Engineer: The target is ribulokinase from Alphaproteobacteria: MALIAGTSTCVMALSDGPRPVPGVWGPYLGAVLPGLWLAEAGQSATGALLDHIIAWHGAGGVPEADMHRRICTRIDELRAVEGPHLAGRLHVLPDFHGNRSPLADPRAVGVVSGLTLDASFDSLCRLYFRTCVGIALGIRHIVDALDAGGFRIDTLHVAGGHLKNPLLMELYADAAGCTVVASAAEDAVLLGSAMVAATAAGLHPDLGAAATAMDQGGDTRAPDPAAAQRFDVDYGIFLAMHAQRREIDAMSD

The starting nanobody, numbered sequentially along its chain, is: EVQLVESGGGVVQPGGSLRLSCAASGFTFIIYVMSWVRQAPGKGPEWVSKIDDLGDITLYADSVKGRFTISRDNSKNTLYLQMNSLRPEDTALYYCAKEARPGLRGSDYSSQGTLVTVSS

In silico complex, binder last:
Amino acid sequence: MALIAGTSTCVMALSDGPRPVPGVWGPYLGAVLPGLWLAEAGQSATGALLDHIIAWHGAGGVPEADMHRRICTRIDELRAVEGPHLAGRLHVLPDFHGNRSPLADPRAVGVVSGLTLDASFDSLCRLYFRTCVGIALGIRHIVDALDAGGFRIDTLHVAGGHLKNPLLMELYADAAGCTVVASAAEDAVLLGSAMVAATAAGLHPDLGAAATAMDQGGDTRAPDPAAAQRFDVDYGIFLAMHAQRREIDAMSD
Amino acid sequence: EVQLVESGGGVVQPGGSLRLSCAASGFTFIIYVMSWVRQAPGKGPEWVSKIDDLGDITLYADSVKGRFTISRDNSKNTLYLQMNSLRPEDTALYYCAKEARPGLRGSDYSSQGTLVTVSS
């Protein structure tokens, strides 16, 4: 699966037959490669959401590259002292600009659970970290929707500005539970297509093995099983928050 | 320990209906894509249906589409298969499966199943 990831994220998955998924655009025959079907999904705000968190929080400011780097450095320091499960009571639904996939709900709104009166720079860093977790869990939500629609996705080919954010790259692997390959935008789509076709044809036992065999110099990160298990708890909460927002929205209408 | 326990199988006439249930325990049910699989006498396993985490997305094999409905109740950790307009070719051992997470090393888990017999 290819992620073209910047201010928003475009998600592309290919298959050897038509695999319609509710809330996902397509399938489109031959849109990328002859004889393959394209499913198109996305997240409406990803880099834009992180910029918004920096601008919104009282300890934030202008969301420049230096600010993102300062925050990521501070997150690493906080995790070194407090452990890898930073701010475990803070949870984010990243739908601050609707949910394009898998819900196809332009009226969806973001949710932050677990706020306190802490207005420090460390509070911003915790919220930023948990927003990144929410973005990666949103990718897992799309992967699970595609799996329910008959896709088998274990590898993310990431291209664009998110490659410069090592925290997001870590979390795409560990929180989404996928192998992550850093790639150029065109190569990410083509390589994802080739791996889906090779796995479907039985040339490789799974997409992880296909990714390893077909890698042409992109950095690769496998999910850490222990971290992925910790993020299973967060994903259960993430899905519970989606169900809760659905209930609140129905009561509000 | 992961456990999946099916119920609701039995003998029905052609055109009849059955509702299968799968009670899940020993894992966090809501975070897994779930499926139904069947195995007819003398045949290999056949995938029947899938459902996503929240029950919003479903997929059916062509042989059962329009007749079978998969659902889940995450508050009860239970998966369902409503089978309508049953045919003799639907006779099989039906079992539910917890799908392994893509991108992590592991395998799908499935139970022992419940027998459905469709005969006159």
């Amino acid at each position: 699966m290819a992620l073209i990831a910047g201010t928003s994220t475009c998600v592309m998955a290919l298959s050897d037959g038509p695999r319609p998924v509710p809330g996902v655009w397509g399938p489109y025959l031959g849109a990328v490669l002859p004889g393959l079907w394209l499913a198109e999904a996305g997240q409406s705000a990803t880099g834009a959401l992180l910029d918004h968190i920096i601008a919104w929080h009282g300890a934030g400011g202008v969301p420049e590259a230096d600010m993102h780097r300062r925050i990521c450095t501070r997150i690493d320091e906080l995790r070194a002292v407090e452990g890898p499960h930073l701010a475990g009571r803070l949870h984010v639904l990243p739908d601050f600009h609707g949910n394009r996939s898998p819900l196809a709900d332009p009226r969806a709104v973001g949710v932050v659970s677990g706020l306190t009166l802490d207005a420090s720079f460390d509070s911003l860093c915790r919220l930023y970290f948990r927003t990144c977790v929410g973005i990666a869990l949103g990718i897992r939500h799309i992967v699970d929707a595609l799996d329910a629609g008959g896709f088998r996705i274990d590898t993310l080919h990431v291209a664009g500005g998110h490659l410069k954010n090592p925290l997001l790259m870590e979390l795409y692997a560990d929180a989404a539970g996928c192998t992550v390959v850093a790639s150029a935008a065109e190569d990410a789509v083509l390589l994802g297509s080739a791996m889906v076709a090779a796995t479907a044809a039985g040339l490789h036992p799974d997409l992880g093995a296909a990714a390893t065999a077909m890698d042409q110099g992109g950095d690769t990160r496998a999910p850490d099983p222990a971290a992925a298990q910790r993020f299973d708890v967060d994903y259960g909460i993430f899905l519970a928050m989606h169900a809760q927002r659905r209930e609140i929205d129905a009561m509000s209408d | 320990e992961v456990q999946l326990v099916e119920s609701g199988g039995g003998v029905v006439q052609p055109g009849g209906s059955l509702r299968l249930s799968c009670a899940a325990s020993g894992f966090t049910f809501i975070i897994y894509v779930m499926s139904w699989v069947r195995q007819a006498p003398g045949k290999g396993p056949e995938w029947v249906s899938k459902i996503d985490d929240l029950g919003d997305i479903t997929l059916y094999a062509d042989s059962v589409k329009g007749r079978f409905t998969i659902s889940r109740d995450n508050s009860k950790n239970t998966l369902y298969l409503q089978m309508n307009s049953l045919r003799p070719e639907d006779t099989a051992l039906y079992y539910c499966a917890k799908e392994a997470r893509p991108g992590l090393r592991g395998s799908d888990y499935s139970s022992q199943g419940t027998l459905v017999t469709v005969s006159s």

All structures and binding outcomes here are predictions from modelled complexes, not measurements.

What does I57V+G103A do to the binder?

Analyst: It is predicted to bind better and becomes the parent, the design that receives further substitutions. Val57 keeps isoleucine's contacts with target Val21, Pro22, Ala145 and Ala148. Ala103 rests against target Pro223, which glycine only grazes. The added methyl may help, though the two effects cannot be separated.

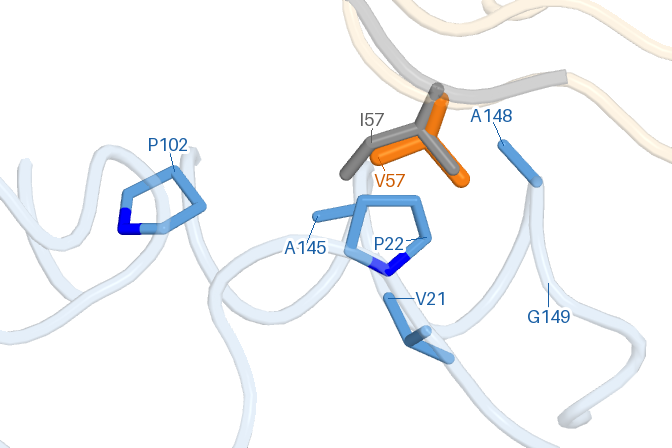
I57V beside target Val21, Pro22, Ala145 and Ala148, with the old side chain gray, the new one orange and target residues blue. Each close-up shows one of several predicted models, with close polar atoms joined by dashes; the text goes by what most predictions agree on, which may be fewer bonds.

Engineer: How does D52Y+R101Y fare?

Analyst: It scores far below the parent. Binder Asp52 lightly brushes target Asp144, Ala145 and Ala148, while binder Arg101 forms a salt bridge with Asp144 despite the target's nearby Arg140. Tyrosine cannot supply that charge, but the variant has no reliable placement, so its contacts are unknown.

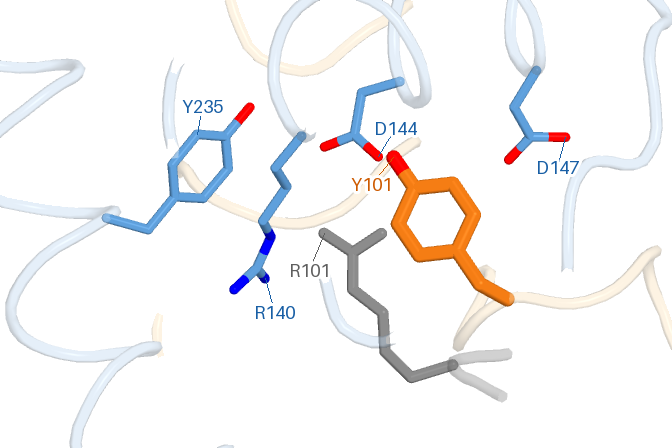
R101Y overlaid on the parent's pose, near target Arg140 and Asp144.

Engineer: And Y32H+L54H?

Analyst: The predicted effect is strongly negative. In the parent, Tyr32 skims target Asp232 and Leu54 lies against target Leu239. A polar histidine may suit that hydrophobic contact poorly, although no dependable complex emerges to show it.

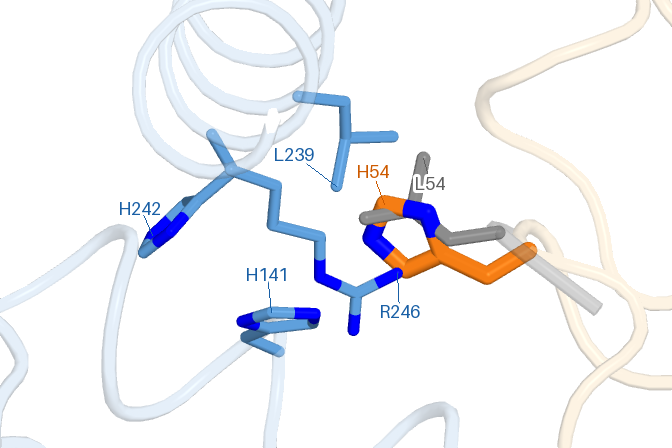
L54H with target His141, Leu239, His242 and Arg246.

Engineer: What about V57F+L59D?

Analyst: This pair is predicted to be beneficial and is carried forward. Phe57 keeps target Val21, Pro22 and Ala145, gives up Ala148 and reaches the target's Pro102. Its ring plausibly suits this nonpolar patch where loops meet a helix. Binder position 59 makes only glancing contact with either side chain. Elsewhere, the backbone of binder Ile31 gains a hydrogen bond to target Arg140.

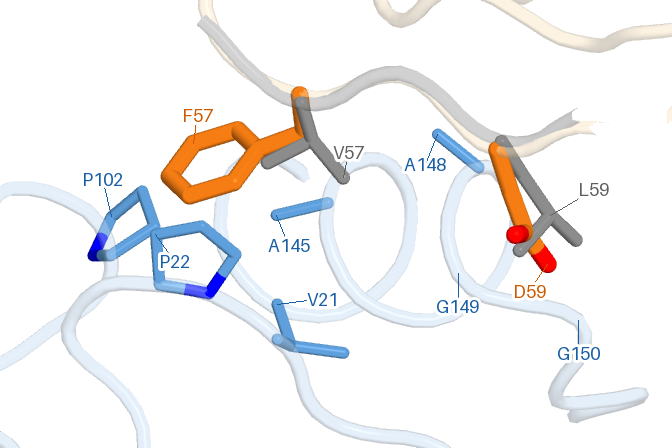
V57F+L59D with target Val21, Pro22, Pro102, Ala145 and Gly149.

Engineer: What happens with I31W+Y32R?

Analyst: It is predicted to bind far worse. The parent's Ile31 sits against Asp232 and Tyr235 on a target helix, while its Tyr32 hardly engages. Tryptophan may be too bulky there, but without a credible pose neither substitution can be singled out.

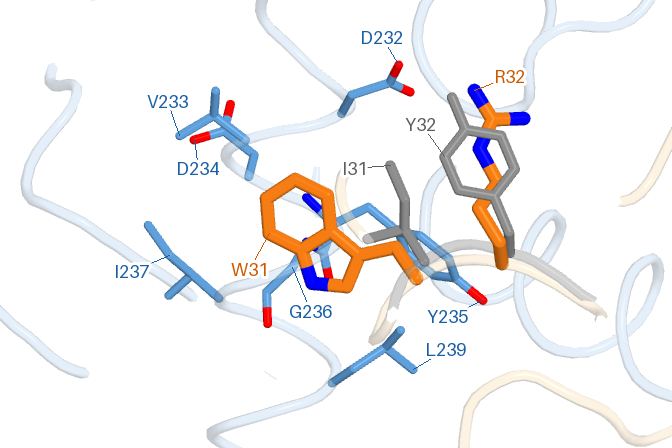
I31W+Y32R overlaid on the parent's pose, near target Asp232, Tyr235 and Leu239.

Engineer: How about I31L+F57I?

Analyst: That variant scores well below the parent. It reshapes the side chain facing target Asp232 and Tyr235 and removes the ring that reaches target Pro102. Both patches may fit less closely, but the new arrangement is too uncertain to read.

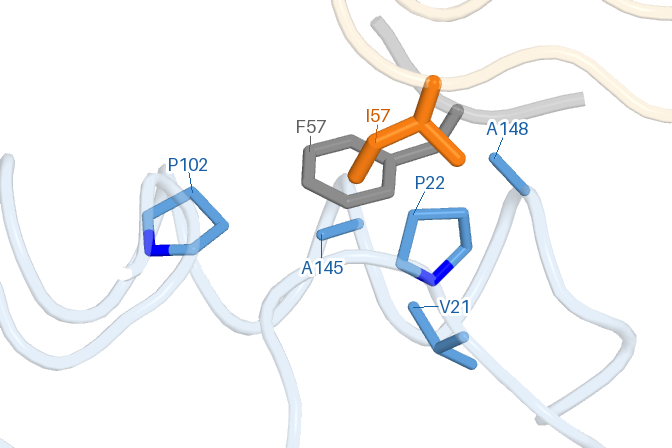
F57I with target Val21, Pro22, Pro102 and Ala145.

Engineer: And D52H+F57I?

Analyst: It is predicted to be strongly deleterious. The binder again loses its Phe57 ring, and histidine replaces the smaller Asp52 beside the target helix bearing Asp144 and Ala148. Crowding is possible, though the binder cannot be placed with confidence.

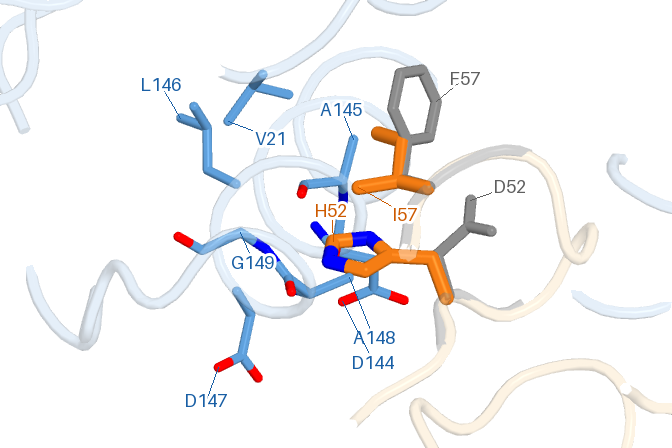
D52H+F57I overlaid on the parent's pose, near target Val21, Asp144, Ala145 and Ala148.

Engineer: What does L54I+D59A give?

Analyst: The modelled interface deteriorates sharply. Ile54 meets target Leu239 as leucine does, and Ala59 settles against target Gly149, which aspartate only brushes. Binder Ile30, however, loses its contact with Leu239. Isoleucine's branching near the backbone might disturb the local fit, but these modest changes do not explain so large a drop.

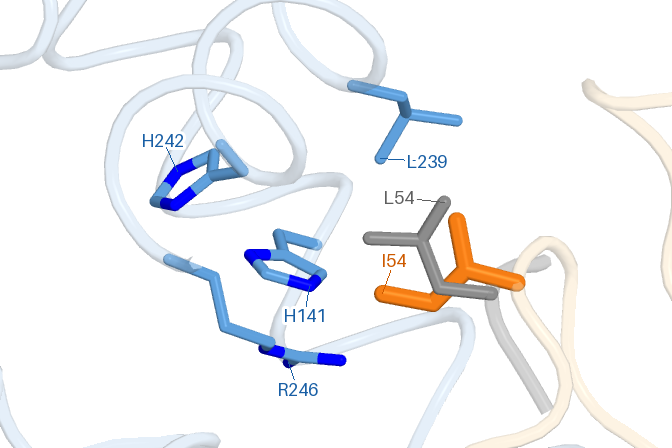
L54I with target His141, Leu239, His242 and Arg246.

Engineer: How does D53Q+F57V compare?

Analyst: It is predicted to bind worse. Binder Asp53 sits close to the target's Asp144, also negative, and hydrogen-bonds to target Tyr235. Gln53 bonds to Asp144 instead and leaves Tyr235. Val57 trades target Pro102 for Ala148, and binder Ile31 loses its backbone bond to target Arg140. These losses may outweigh the relief of charge repulsion.

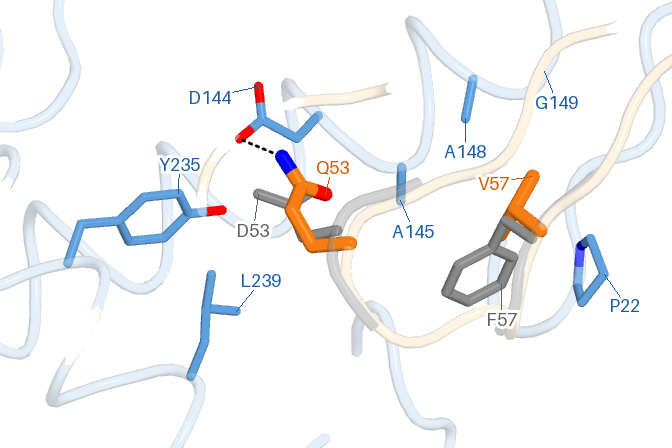
D53Q+F57V with target Pro22, Asp144, Ala148 and Tyr235.

Engineer: What is the effect of I30Y+F57I?

Analyst: The predicted effect is negative, and large. Tyr30 keeps isoleucine's contact with target Leu239 and adds a hydrogen bond to the backbone of target Gly236, while binder Tyr32 gains one to target Asp232. However, Ile57 exchanges target Pro102 for Ala148, a residue that binder Lys50 no longer leans on. Extra hydrogen bonds do not guarantee a better prediction.

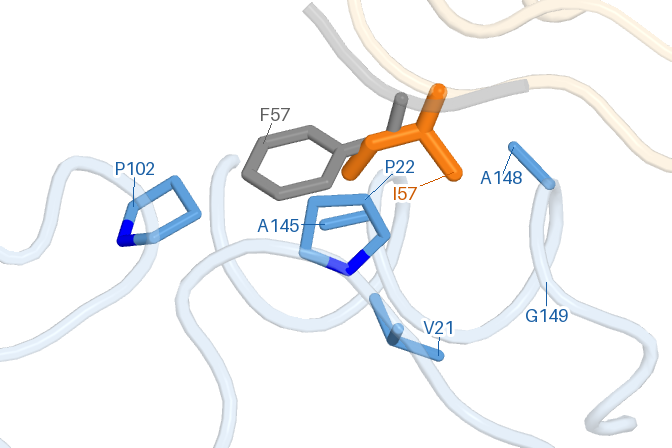
F57I among target Val21, Pro22, Pro102, Ala145 and Ala148.

Engineer: And I31Y+K50W?

Analyst: It scores far below the parent. Binder Lys50 holds target Asp147 through a salt bridge and a hydrogen bond to its backbone. Tryptophan removes that charge pairing, while tyrosine adds bulk where binder Ile31 meets target Tyr235. Either could be costly, and no trustworthy pose distinguishes them.

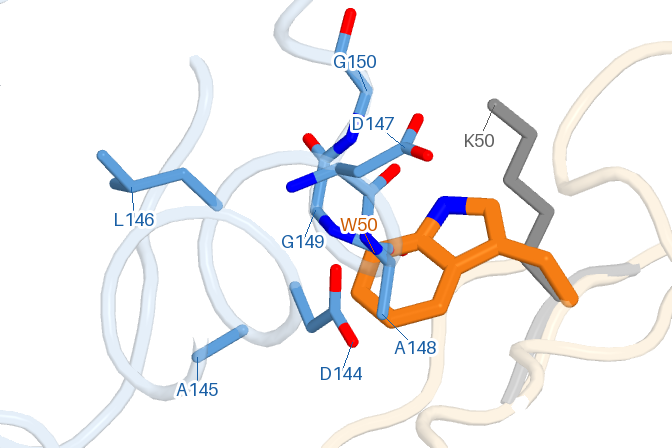
K50W overlaid on the parent's pose, near target Asp147 and Ala148.

Engineer: What about I30Y+D53N?

Analyst: The modelled interface deteriorates. Tyr30 adds target Gly236 to the existing Leu239 contact, and Asn53 hydrogen-bonds to target Asp144 in place of Tyr235. Binder Ile31 gains Leu239 but loses its bond to target Arg140, and binder Leu104 comes away from target Pro223. That suggests a small, unfavorable shift across the interface.

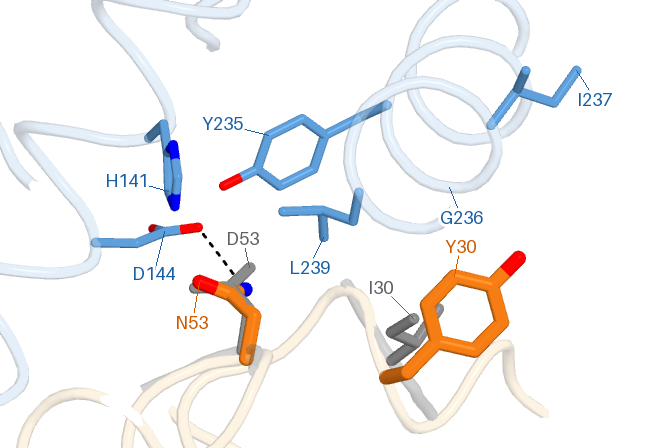
I30Y+D53N with target Asp144, Tyr235, Gly236 and Leu239.

Engineer: How does D53T+R105P fare?

Analyst: It scores above the parent and takes its place. Thr53 stays against target Asp144 and Leu239 without aspartate's repelling charge, though it gives up Tyr235. Pro105 meets target Pro225, whereas arginine has no consistent partner. Binder Leu54 also gains target His242, and binder Arg101 forms a salt bridge with target Asp232, while Ile31's backbone bond disappears. Charge relief may help, but the lower-scoring glutamine and asparagine variants share it, so threonine's shape or the proline may matter too.

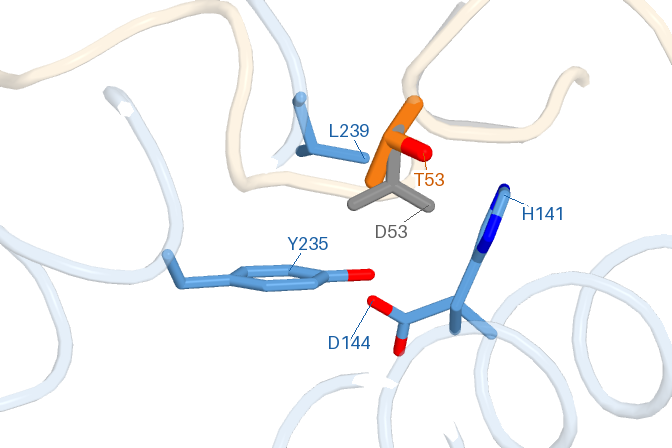
D53T with target His141, Asp144, Tyr235 and Leu239.

Engineer: And I31L+D52Y?

Analyst: It is predicted to bind much worse. The parent's Ile31 fits against target Asp232 and Tyr235, and its Asp52 just reaches the helix around target Ala145. Altered branching or the larger ring could spoil the fit, but the variant's contacts cannot be reliably assigned.

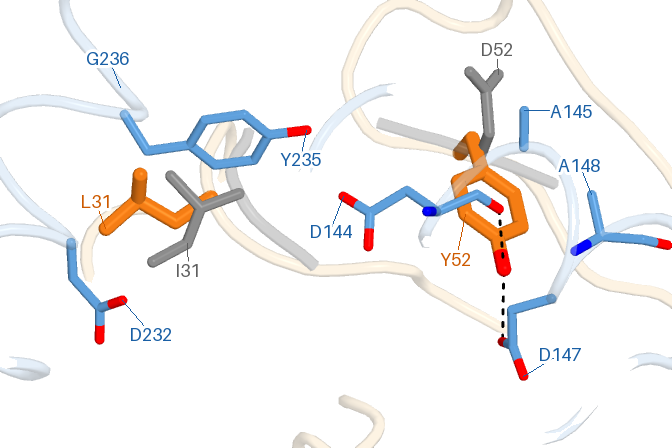
I31L+D52Y with target Asp144, Ala148, Asp232 and Tyr235.

Engineer: Which design comes out best overall?

Analyst: The one carrying D53T+I57F+L59D+G103A+R105P relative to the start. It is predicted to bind far better than the starting nanobody, with a confidently modelled interface.

Its sequence is: EVQLVESGGGVVQPGGSLRLSCAASGFTFIIYVMSWVRQAPGKGPEWVSKIDTLGDFTDYADSVKGRFTISRDNSKNTLYLQMNSLRPEDTALYYCAKEARPALPGSDYSSQGTLVTVSS

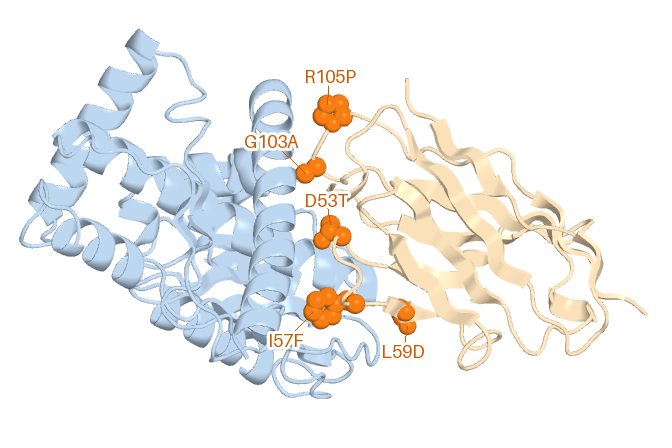
The whole final complex, with the target pale blue, the binder pale orange and side chains that differ from the start as orange spheres.

Engineer: So what does this target want from a binder?

Analyst: The predictions favor close nonpolar packing supported by salt bridges. An aromatic ring at binder position 57 covers target Val21, Pro22, Pro102 and Ala145. The binder's aliphatic Ile30, Ile31 and Leu54 line the target helix bearing Tyr235 and Leu239, with a small, uncharged threonine at 53 facing target Asp144. Binder Ala103, Leu104 and Pro105 offer nonpolar surfaces to the region around target Pro223 and Pro225. The binder's Lys50, Asp56 and Arg101 pair with target Asp147, Arg246 and Asp232, respectively.

The predictions disfavor rings at binder positions 30, 31 and 52, amides at 53, and replacing Lys50, Phe57 or Arg101. Even exchanges between leucine and isoleucine at 31 or 54 appear only in much poorer variants. Because every substitution comes with a partner, these preferences are inferences from pairs, with the most repeated support for keeping Ile31, Asp52 and Phe57.